The target is the allosteric (dimerisation) domain of a Gordonia LeuA protein, the 2-isopropylmalate synthase of leucine biosynthesis. The site combines an exposed strand edge with the start and flank of a neighbouring helix.

Target sequence: MRSIQIHPTSLTPYGHGVRRLPTWFPPEAATMTTASFNNTYAPTGAISLDDLRIEPSAADMVRCTANVTVAARTVSLEATAAGTIGAMTSMLYDIGAGVEIMSFYQQTEGAEIITYLLCDRDGDRCWSYGRGRTGDESAVNALISGANQLAKN

Starting binder, a 65-residue minibinder: MNERLPLNAEQDGVRFRAVYVFDVDTGKILRLVVYDEDTGEPVPIPARILDIILERARRRAARRR

Co-folded model of the target and the binder:
């Protein structure tokens, strides 16, 4: 059984420089401060992931279970998919916060992995960002951020 | 009915372009090819790209019903 510990991205006291971004990401993001970048592309919101467990399943599938808090109400969710991204997407749809991933970028940077997404919900789009020690953690954080940006609240 | 969707992705410095066709009524993938965008050569399908594509197809089929 694998567990992913989900934390908001911590801001360094100062982080100004040029980021490597995919060509579909807004170019102005390359020189944002860390605080501005995180507030824009990795905001917190009504949806938070409290716990995520990832287990192998039959036929090379992945079963995920999660506790997700939506506007102070916690629900338990489960989904099976080809991978963690698909499972988390399915769980978000179950709570009415699903998004479609239109573009995907993932890169190892030191001990962490960075994910950028272009997310779509009913024609509204956003760019989102996540990081983590694994590709799954990084992608899930980016996906939750995208869902929060596109949620109706 | 069949629908064709592209997906652009990049992982660890490699740019991929996925082209897939799926049955809009069932969400089943009928054809999927992934190319290295810089070389133009087909490559084995990366697991995260497949995961994203399968979920997109399933959801688009569900929305049409």
């Amino acid at each position: 059984m694998r567990s992913i510990q989900i934390h908001p991205t911590s801001l360094t006291p100062y982080g100004h420089g040029v980021r490597r971004l995919p060509t579909w990401f807004p170019p102005e993001a390359a020189t944002m401060t860390t605080a501005s970048f995180n507030n824009t592309y990795a905001p917190t919101g009504a949806i938070s992931l409290d716990d995520l467990r990832i287990e192998p399943s039959a036929a090379d599938m992945v079963r995920c279970t999660a506790n997700v808090t939506v506007a102070a109400r916690t629900v338990s969710l489960e989904a099976t998919a080809a991978g963690t991204i698909g499972a988390m997407t399915s769980m978000l749809y179950d709570i009415g916060a699903g998004v479609e991933i239109m573009s995907f970028y993932q890169q190892t940077e030191g001990a962490e992995i960075i994910t950028y997404l272009l997310c779509d919900r009913d024609g509204d789009r956003c760019w989102s960002y996540g990081r983590g020690r694994t590709g799954d953690e990084s992608a899930v954080n980016a996906l939750i951020s995208g869902a929060n940006q596109l949620a109706k609240n | 009915m069949n629908e064709r969707l592209p997906l652009n992705a990049e992982q660890d410095g490699v740019r991929f372009r996925a082209v897939y066709v799926f049955d809009v009524d069932t969400g089943k993938i009928l054809r999927l090819v992934v190319y290295d965008e810089d070389t133009g050569e087909p490559v084995p399908i990366p697991a995260r790209i497949l995961d994203i594509i399968l979920e997109r197809a399933r959801r688009r089929a569900a929305r049409r019903r």

The binder's first strand pairs with target Phe104 to Gln106, while its helix runs from target Gly83 past Tyr93 towards Glu100. All structures and binding outcomes here come from computation, and none is measured. Each step alters the reference, the best design so far. Changed residues are always the binder's, and the partners they touch are the target's.

The first step is L7I/D51V/E55R. Leu7 grazes the target strand, Asp51 hydrogen-bonds to the backbone from Gly83 to Gly86, and Glu55 rests on Gly86 and Thr89. The variant ranks far worse, with no reliable pose. Asp51 caps the start of the target helix, where free amide groups suit a carboxylate, and valine cannot do that, though any of the changes could contribute.

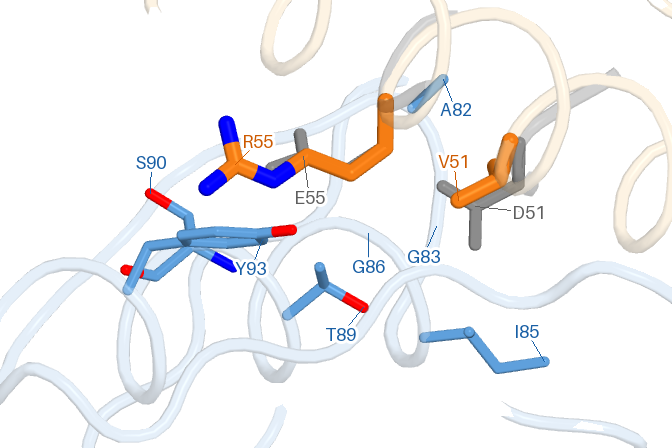
D51V and E55R near target Gly83, Ile85, Gly86 and Thr89, with old side chains gray, new ones orange and target residues blue. Only one of the repeated predictions is pictured each time, with dashes for its possible hydrogen bonds; a bond that most other predictions lack is treated as absent in the text.

In A9I/E10S/R56E, Ala9 starts against Phe104, Glu10 pairs with the target strand and forms a salt bridge to Arg20, and Arg56 forms one to Glu100. Predicted binding is much weaker, and the binder cannot be placed with confidence. An acid facing Glu100 is one plausible cause.

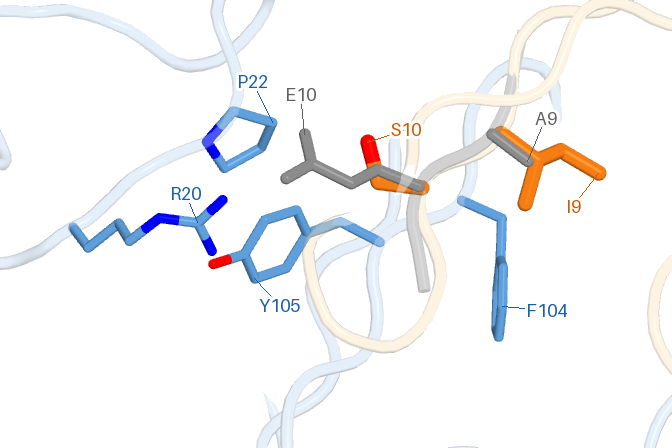
E10S and A9I laid onto the earlier pose, near target Arg20, Phe104 and Tyr105.

G13Y/E55S/R59F alters Gly13, whose backbone bonds to Gln107, Glu55 on the target helix, and Arg59, which bonds to Ser90 and lies on Tyr93. It comes out far behind in the prediction. Tyr13 reaches Gln106 and Phe59 keeps Tyr93, but Ser55 hardly meets Gly86. The binder shifts and loses its backbone pairing with Phe104, perhaps because the loop needs glycine's flexibility.

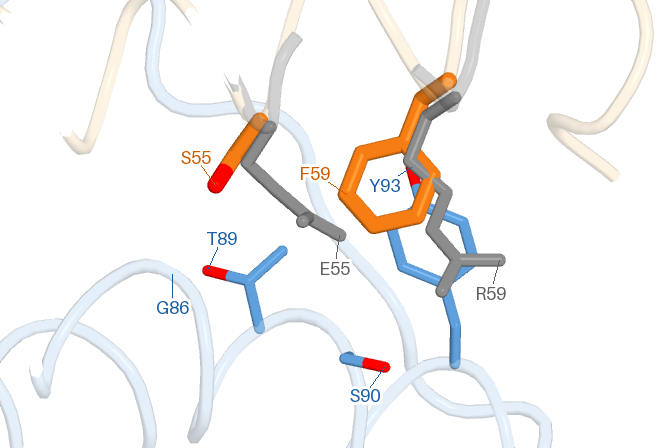
R59F and E55S beside target Gly86, Thr89, Ser90 and Tyr93.

E10K/R48V/D51E changes the pairing Glu10, the capping Asp51, and Arg48, which lies on Ile85, Phe104 and Gly135 and bridges to Asp136. This is expected to hurt badly. Lys10 stays paired, Val48 touches only Phe104, and the binder loop loses backbone bonds to Gln106 and Gln107. The longer Glu51 caps without Gly83 and comes near Asp136, which probably repels it.

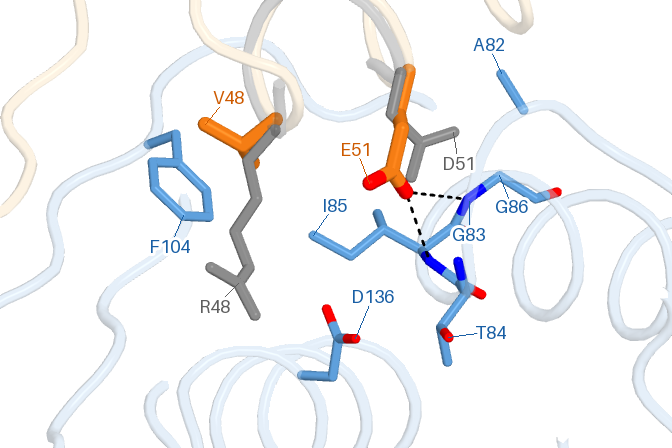
D51E and R48V among target Gly83 to Gly86, Phe104 and Asp136.

Next, E10Y/R48L/E55T replaces the residues bridging to Arg20 and Asp136, along with Glu55 over Gly86. The ranking is essentially unchanged, and the reference stays. Tyr10 remains paired, lies on Tyr105 and bonds to Gln107; Leu48 keeps the arginine's packing; Thr55 bonds to the Gly86 backbone. Neither salt bridge seems essential when packing survives.

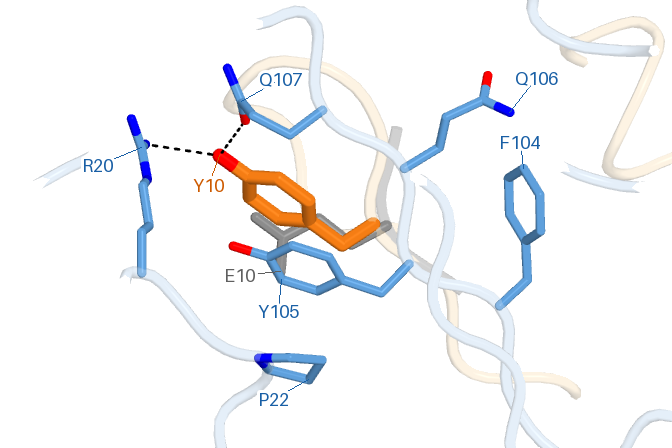
E10Y near target Arg20 and Phe104 to Gln107.

E10F/I52V/E55A takes Glu10 from Tyr105, Glu55 from Thr89, and Ile52 from the hydrophobic patch of Ile85, Ile101 and Phe104. It ranks much worse. The pose moves, and none of the new residues holds a contact. Since the similar Tyr10 was tolerated, trimming the helix face may matter more than adding the ring.

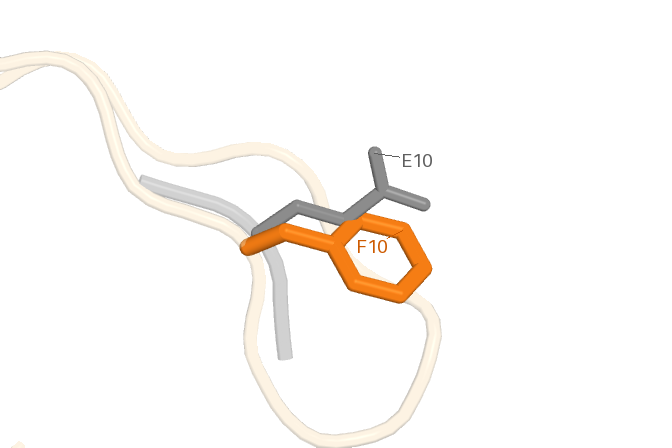
E10F, with the old binder laid onto the new pose and no target residue close enough to draw.

E10W/I52L/R63N again changes the strand contact and the residue in that patch, plus Arg63, which bridges to Asp122. Predicted binding falls sharply. All the replacements lack stable partners, and binder Asn8 unpairs from Phe104. Isoleucine's shape may matter at 52, but position 10 changed alongside it both times.

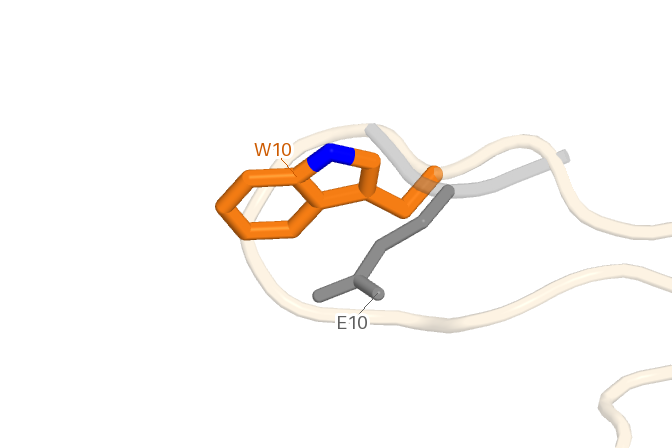
E10W, with the old binder laid onto the new pose and no target residue in range.

L7S/E10P/R59K replaces the lightly touching Leu7, the paired Glu10, and Arg59 on Ser90 and Tyr93. The variant lands far behind in the prediction, without a dependable pose. Proline has no amide hydrogen to offer, so it probably breaks the strand pairing.

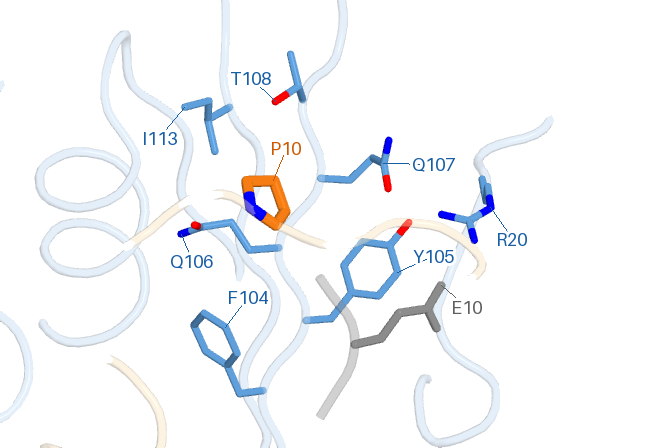
E10P laid onto the earlier pose, near target Arg20 and Phe104 to Thr108.

In Q11I/D12N/R48S, Gln11 only brushes Phe104 and Gln106, Asp12 bonds to the Gln106 and Thr108 backbone, and Arg48 reaches from Phe104 to Asp136. This ranks better, and all three changes enter the reference. Ile11 now packs against Phe104, Asn12 adds a bond to the Thr108 side chain, and Ser48 retains only Phe104. A strand-favoring hydrophobic residue beside that ring is a likely benefit, although the credit cannot be divided.

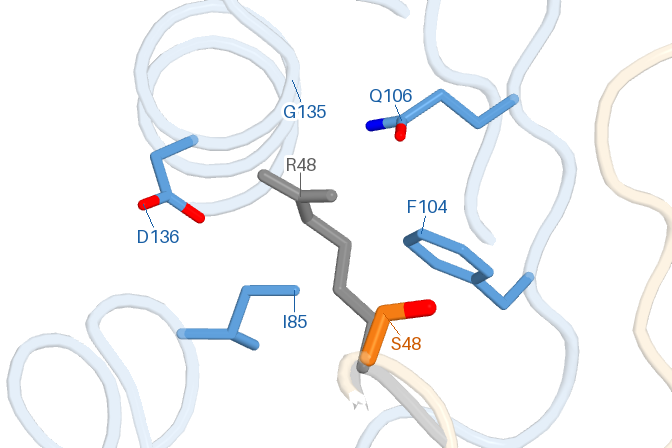
R48S with target Ile85, Phe104, Gln106, Gly135 and Asp136.

E10R/S48Q/D51K alters Glu10 near Arg20, Ser48 on Phe104, and the Asp51 cap. Predicted binding is far weaker, and no convincing pose emerges. Lysine would bring positive charge to the already partly positive end of the target helix, and Arg10 might repel Arg20.

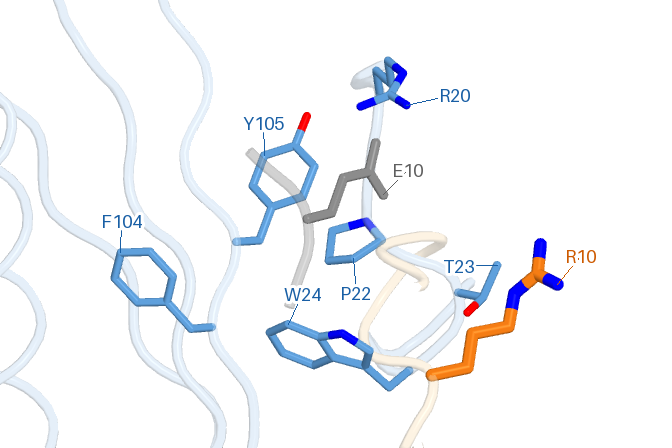
E10R laid onto the earlier pose, near target Arg20, Trp24, Phe104 and Tyr105.

D51N/L54F/R60N changes the cap, Leu54 at the fringe of Ala82, and Arg60, which bridges to Glu100. It ranks worse. Phe54 gains packing on Ala82, but Asn51 bonds only to Gly83 and Gly86, Asn60 scarcely reaches Glu100, and binder Ile52 leaves Ile85. Neutralizing the two charges probably costs more than the ring supplies.

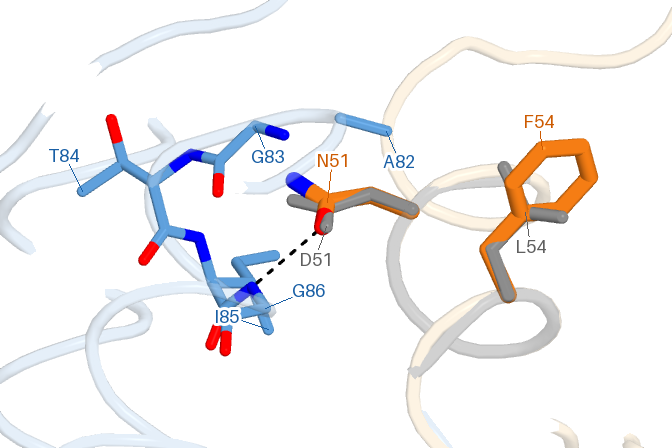
D51N and L54F beside target Ala82 to Gly86.

P6V/N8L/I53A involves Pro6 and Ile53, neither in regular contact, and Asn8, whose backbone pairs with Phe104. The variant comes out ahead in the prediction and becomes the reference, with all three changes. Val6 grazes Met102, Leu8 keeps the pairing, Ala53 touches nothing on the target, and binder Leu7 settles on Ser103. These small contact differences explain little; valine and leucine may simply make a more regular strand.

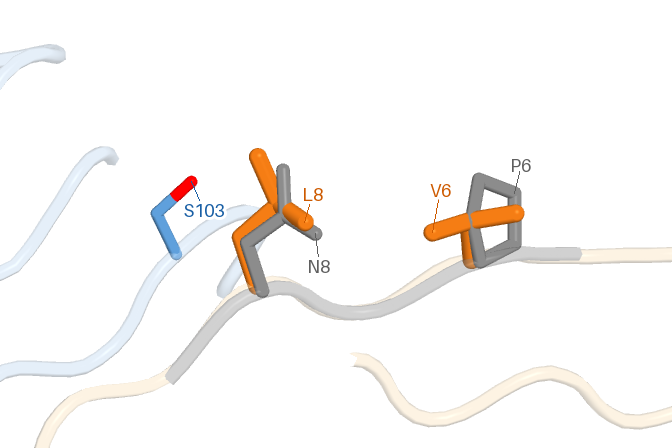
N8L and P6V near target Ser103.

V6Y/R56E/R58K replaces Val6 and Arg58, which skim Met102 and Ser90 respectively, and Arg56, which lies on Met102 and bridges to Glu100. This is expected to hurt. Tyr6 loses contact, Lys58 just reaches Thr80, and binder Arg63 releases Asp122. Glu56 bonds to the Ile101 backbone but sits close to Glu100, so repulsion is a likely cost.

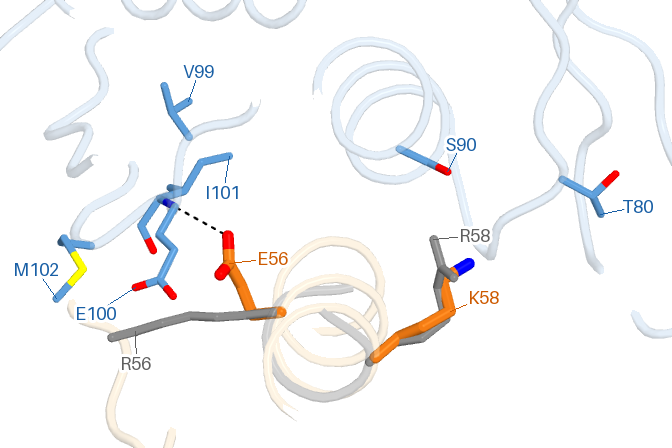
R56E and R58K near target Thr80, Ser90 and Glu100 to Met102.

D51S/R56L/R60N swaps out the cap and the arginines bridging to Glu100. It ranks far worse. Ser51 bonds to Gly83 and Gly86 but loses Ile85, Leu56 merely packs on Glu100, and Asn60 hardly touches it. Binder Arg63 turns from Asp122 to Glu100, apparently without making up the loss.

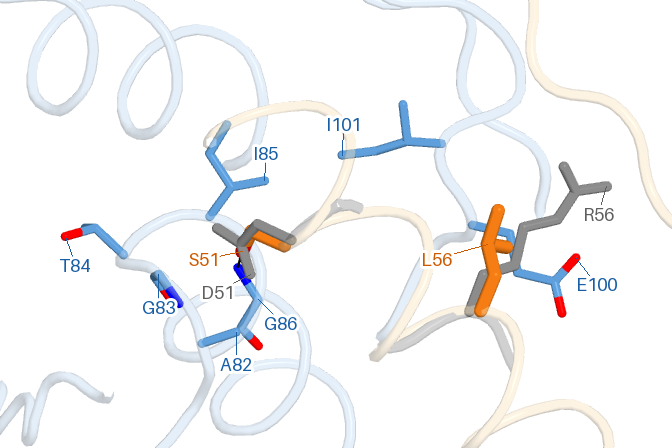
D51S and R56L with target Ala82 to Gly86, Glu100 and Ile101.

D51I/L54I/R56L changes the cap, Leu54 by Ala82, and Arg56 on Glu100 and Met102. Again, predicted binding is much weaker. Ile51 touches Gly83 without hydrogen bonds, Ile54 stays marginal, and Leu56 keeps only packing on Glu100, which binder Arg63 now bridges. Hydrophobic side chains seem poorly matched to these polar partners.

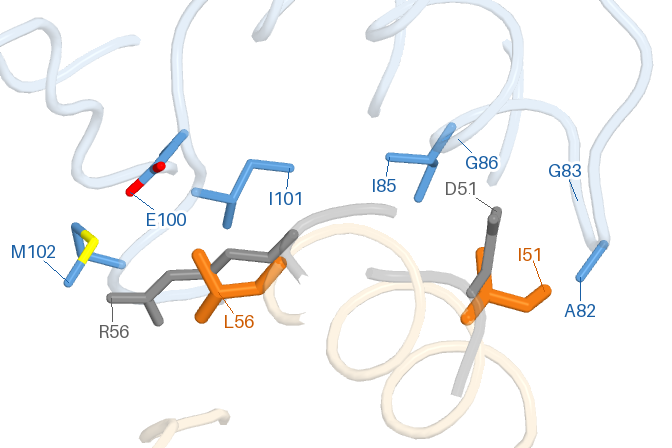
D51I and R56L near target Gly83, Ile85, Gly86, Glu100 and Met102.

E10Q/R59N/R60N puts amides in place of Glu10 on Tyr105, Arg59 on Tyr93, and Arg60 at Glu100. The prediction puts it far behind. The binder adopts another pose, in which none of them has a lasting contact. Asparagines may be too short to hold this end of the binder helix against the target.

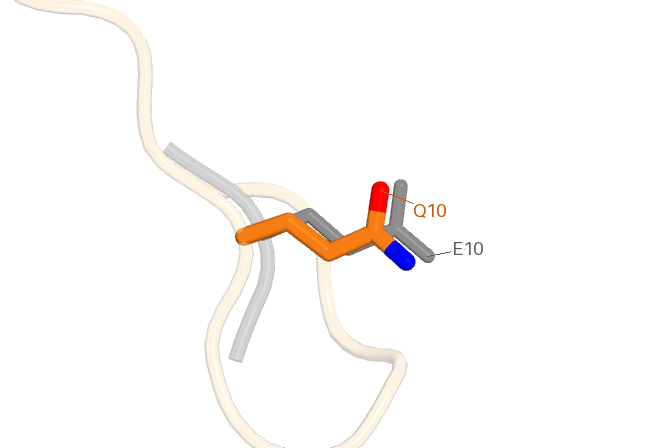
E10Q, with the old binder laid onto the new pose and no target residue near enough to show.

A9V/D51F/R59Q alters Ala9 on Phe104, the Asp51 cap, and Arg59 on Tyr93. It is expected to hurt considerably. Val9 and Gln59 keep their partners, while Phe51 lies on Ala82 and Gly83 without capping. Despite new contacts with Gln107 and Tyr93, the binder loses packing on Ser103 and some on Phe104, suggesting that the added bulk unseats it.

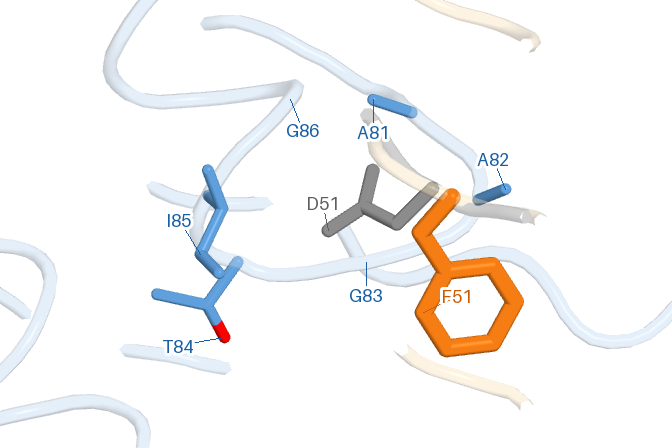
D51F beside target Ala81 to Gly86.

S48E/D51E/R63Y replaces Ser48 on Phe104, the cap, and Arg63 at Asp122. The variant ranks worse. Glu48 keeps Phe104 and Glu51 still caps, but it misses the Gly83 bond, binder Ile52 again leaves Ile85, and Tyr63 only brushes Asp122. Glutamate may have the charge for capping but too much length.

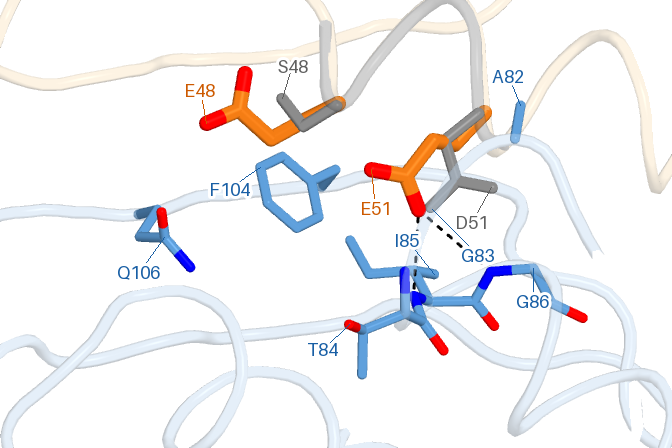
D51E and S48E near target Ala82 to Gly86, Phe104 and Gln106.

E10K/E55Q/R60A changes Glu10 on the target strand, Glu55 on Gly86, Thr89 and Ser90, and Arg60 at Glu100. Predicted binding is far weaker. Lys10 and Ala60 make no sustained contact, Gln55 bonds to the Ala82 backbone instead, and binder Arg56 loses its packing on Glu100. Both strand and helix appear to slip, with no single cause evident.

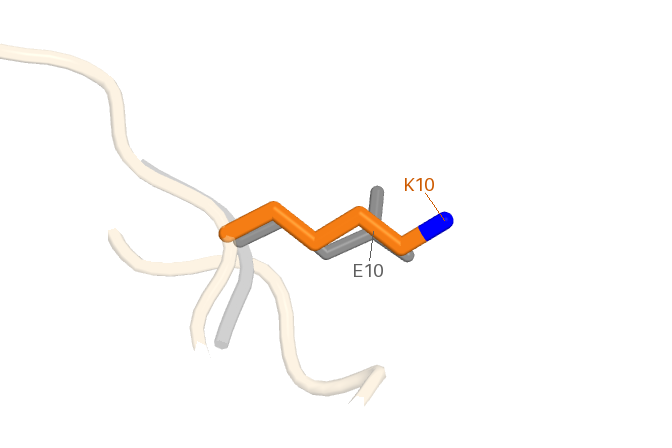
E10K, with the old binder laid onto the new pose and no target residue within drawing range.

The best design overall carries P6V/N8L/Q11I/D12N/R48S/I53A. It ranks far better than the start, and its predicted interface is confident.

Final sequence: MNERLVLLAEINGVRFRAVYVFDVDTGKILRLVVYDEDTGEPVPIPASILDIALERARRRAARRR

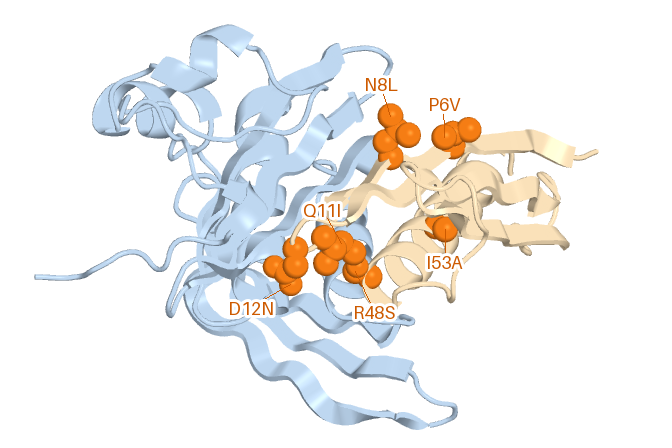
The final complex, with the target pale blue, the binder pale orange and side chains that differ from the start as orange spheres.

The predictions favor a binder that extends the target's sheet and caps its helix, though the changes always came in groups, so preferences at single positions are inferences. Binder positions 8, 10 and 12 pair with the target backbone at Phe104 and Gln106. They do best in a proline-free strand, with Ala9 and a hydrophobic Ile11 against Phe104, followed by Asn12 bonding to Thr108 and a flexible Gly13. Position 10 accepts glutamate or tyrosine; every other residue tried there belongs to a variant that ranks far worse.

On the binder helix, the clearest preference is for Asp51, short and negative, at the start of the target helix. Ile52 fills the target's Ile85, Ile101 and Phe104 patch, while position 48 can be small and uncharged. Glu55, or possibly threonine, covers target Gly86 and Thr89, and the long Arg59 lies on Tyr93. Arginines at 56 and 60 meet target Glu100, and Arg63 meets Asp122. The predictions argue against replacing the cap, disturbing the strand pairing, or facing Glu100 with acidic, short or purely hydrophobic side chains.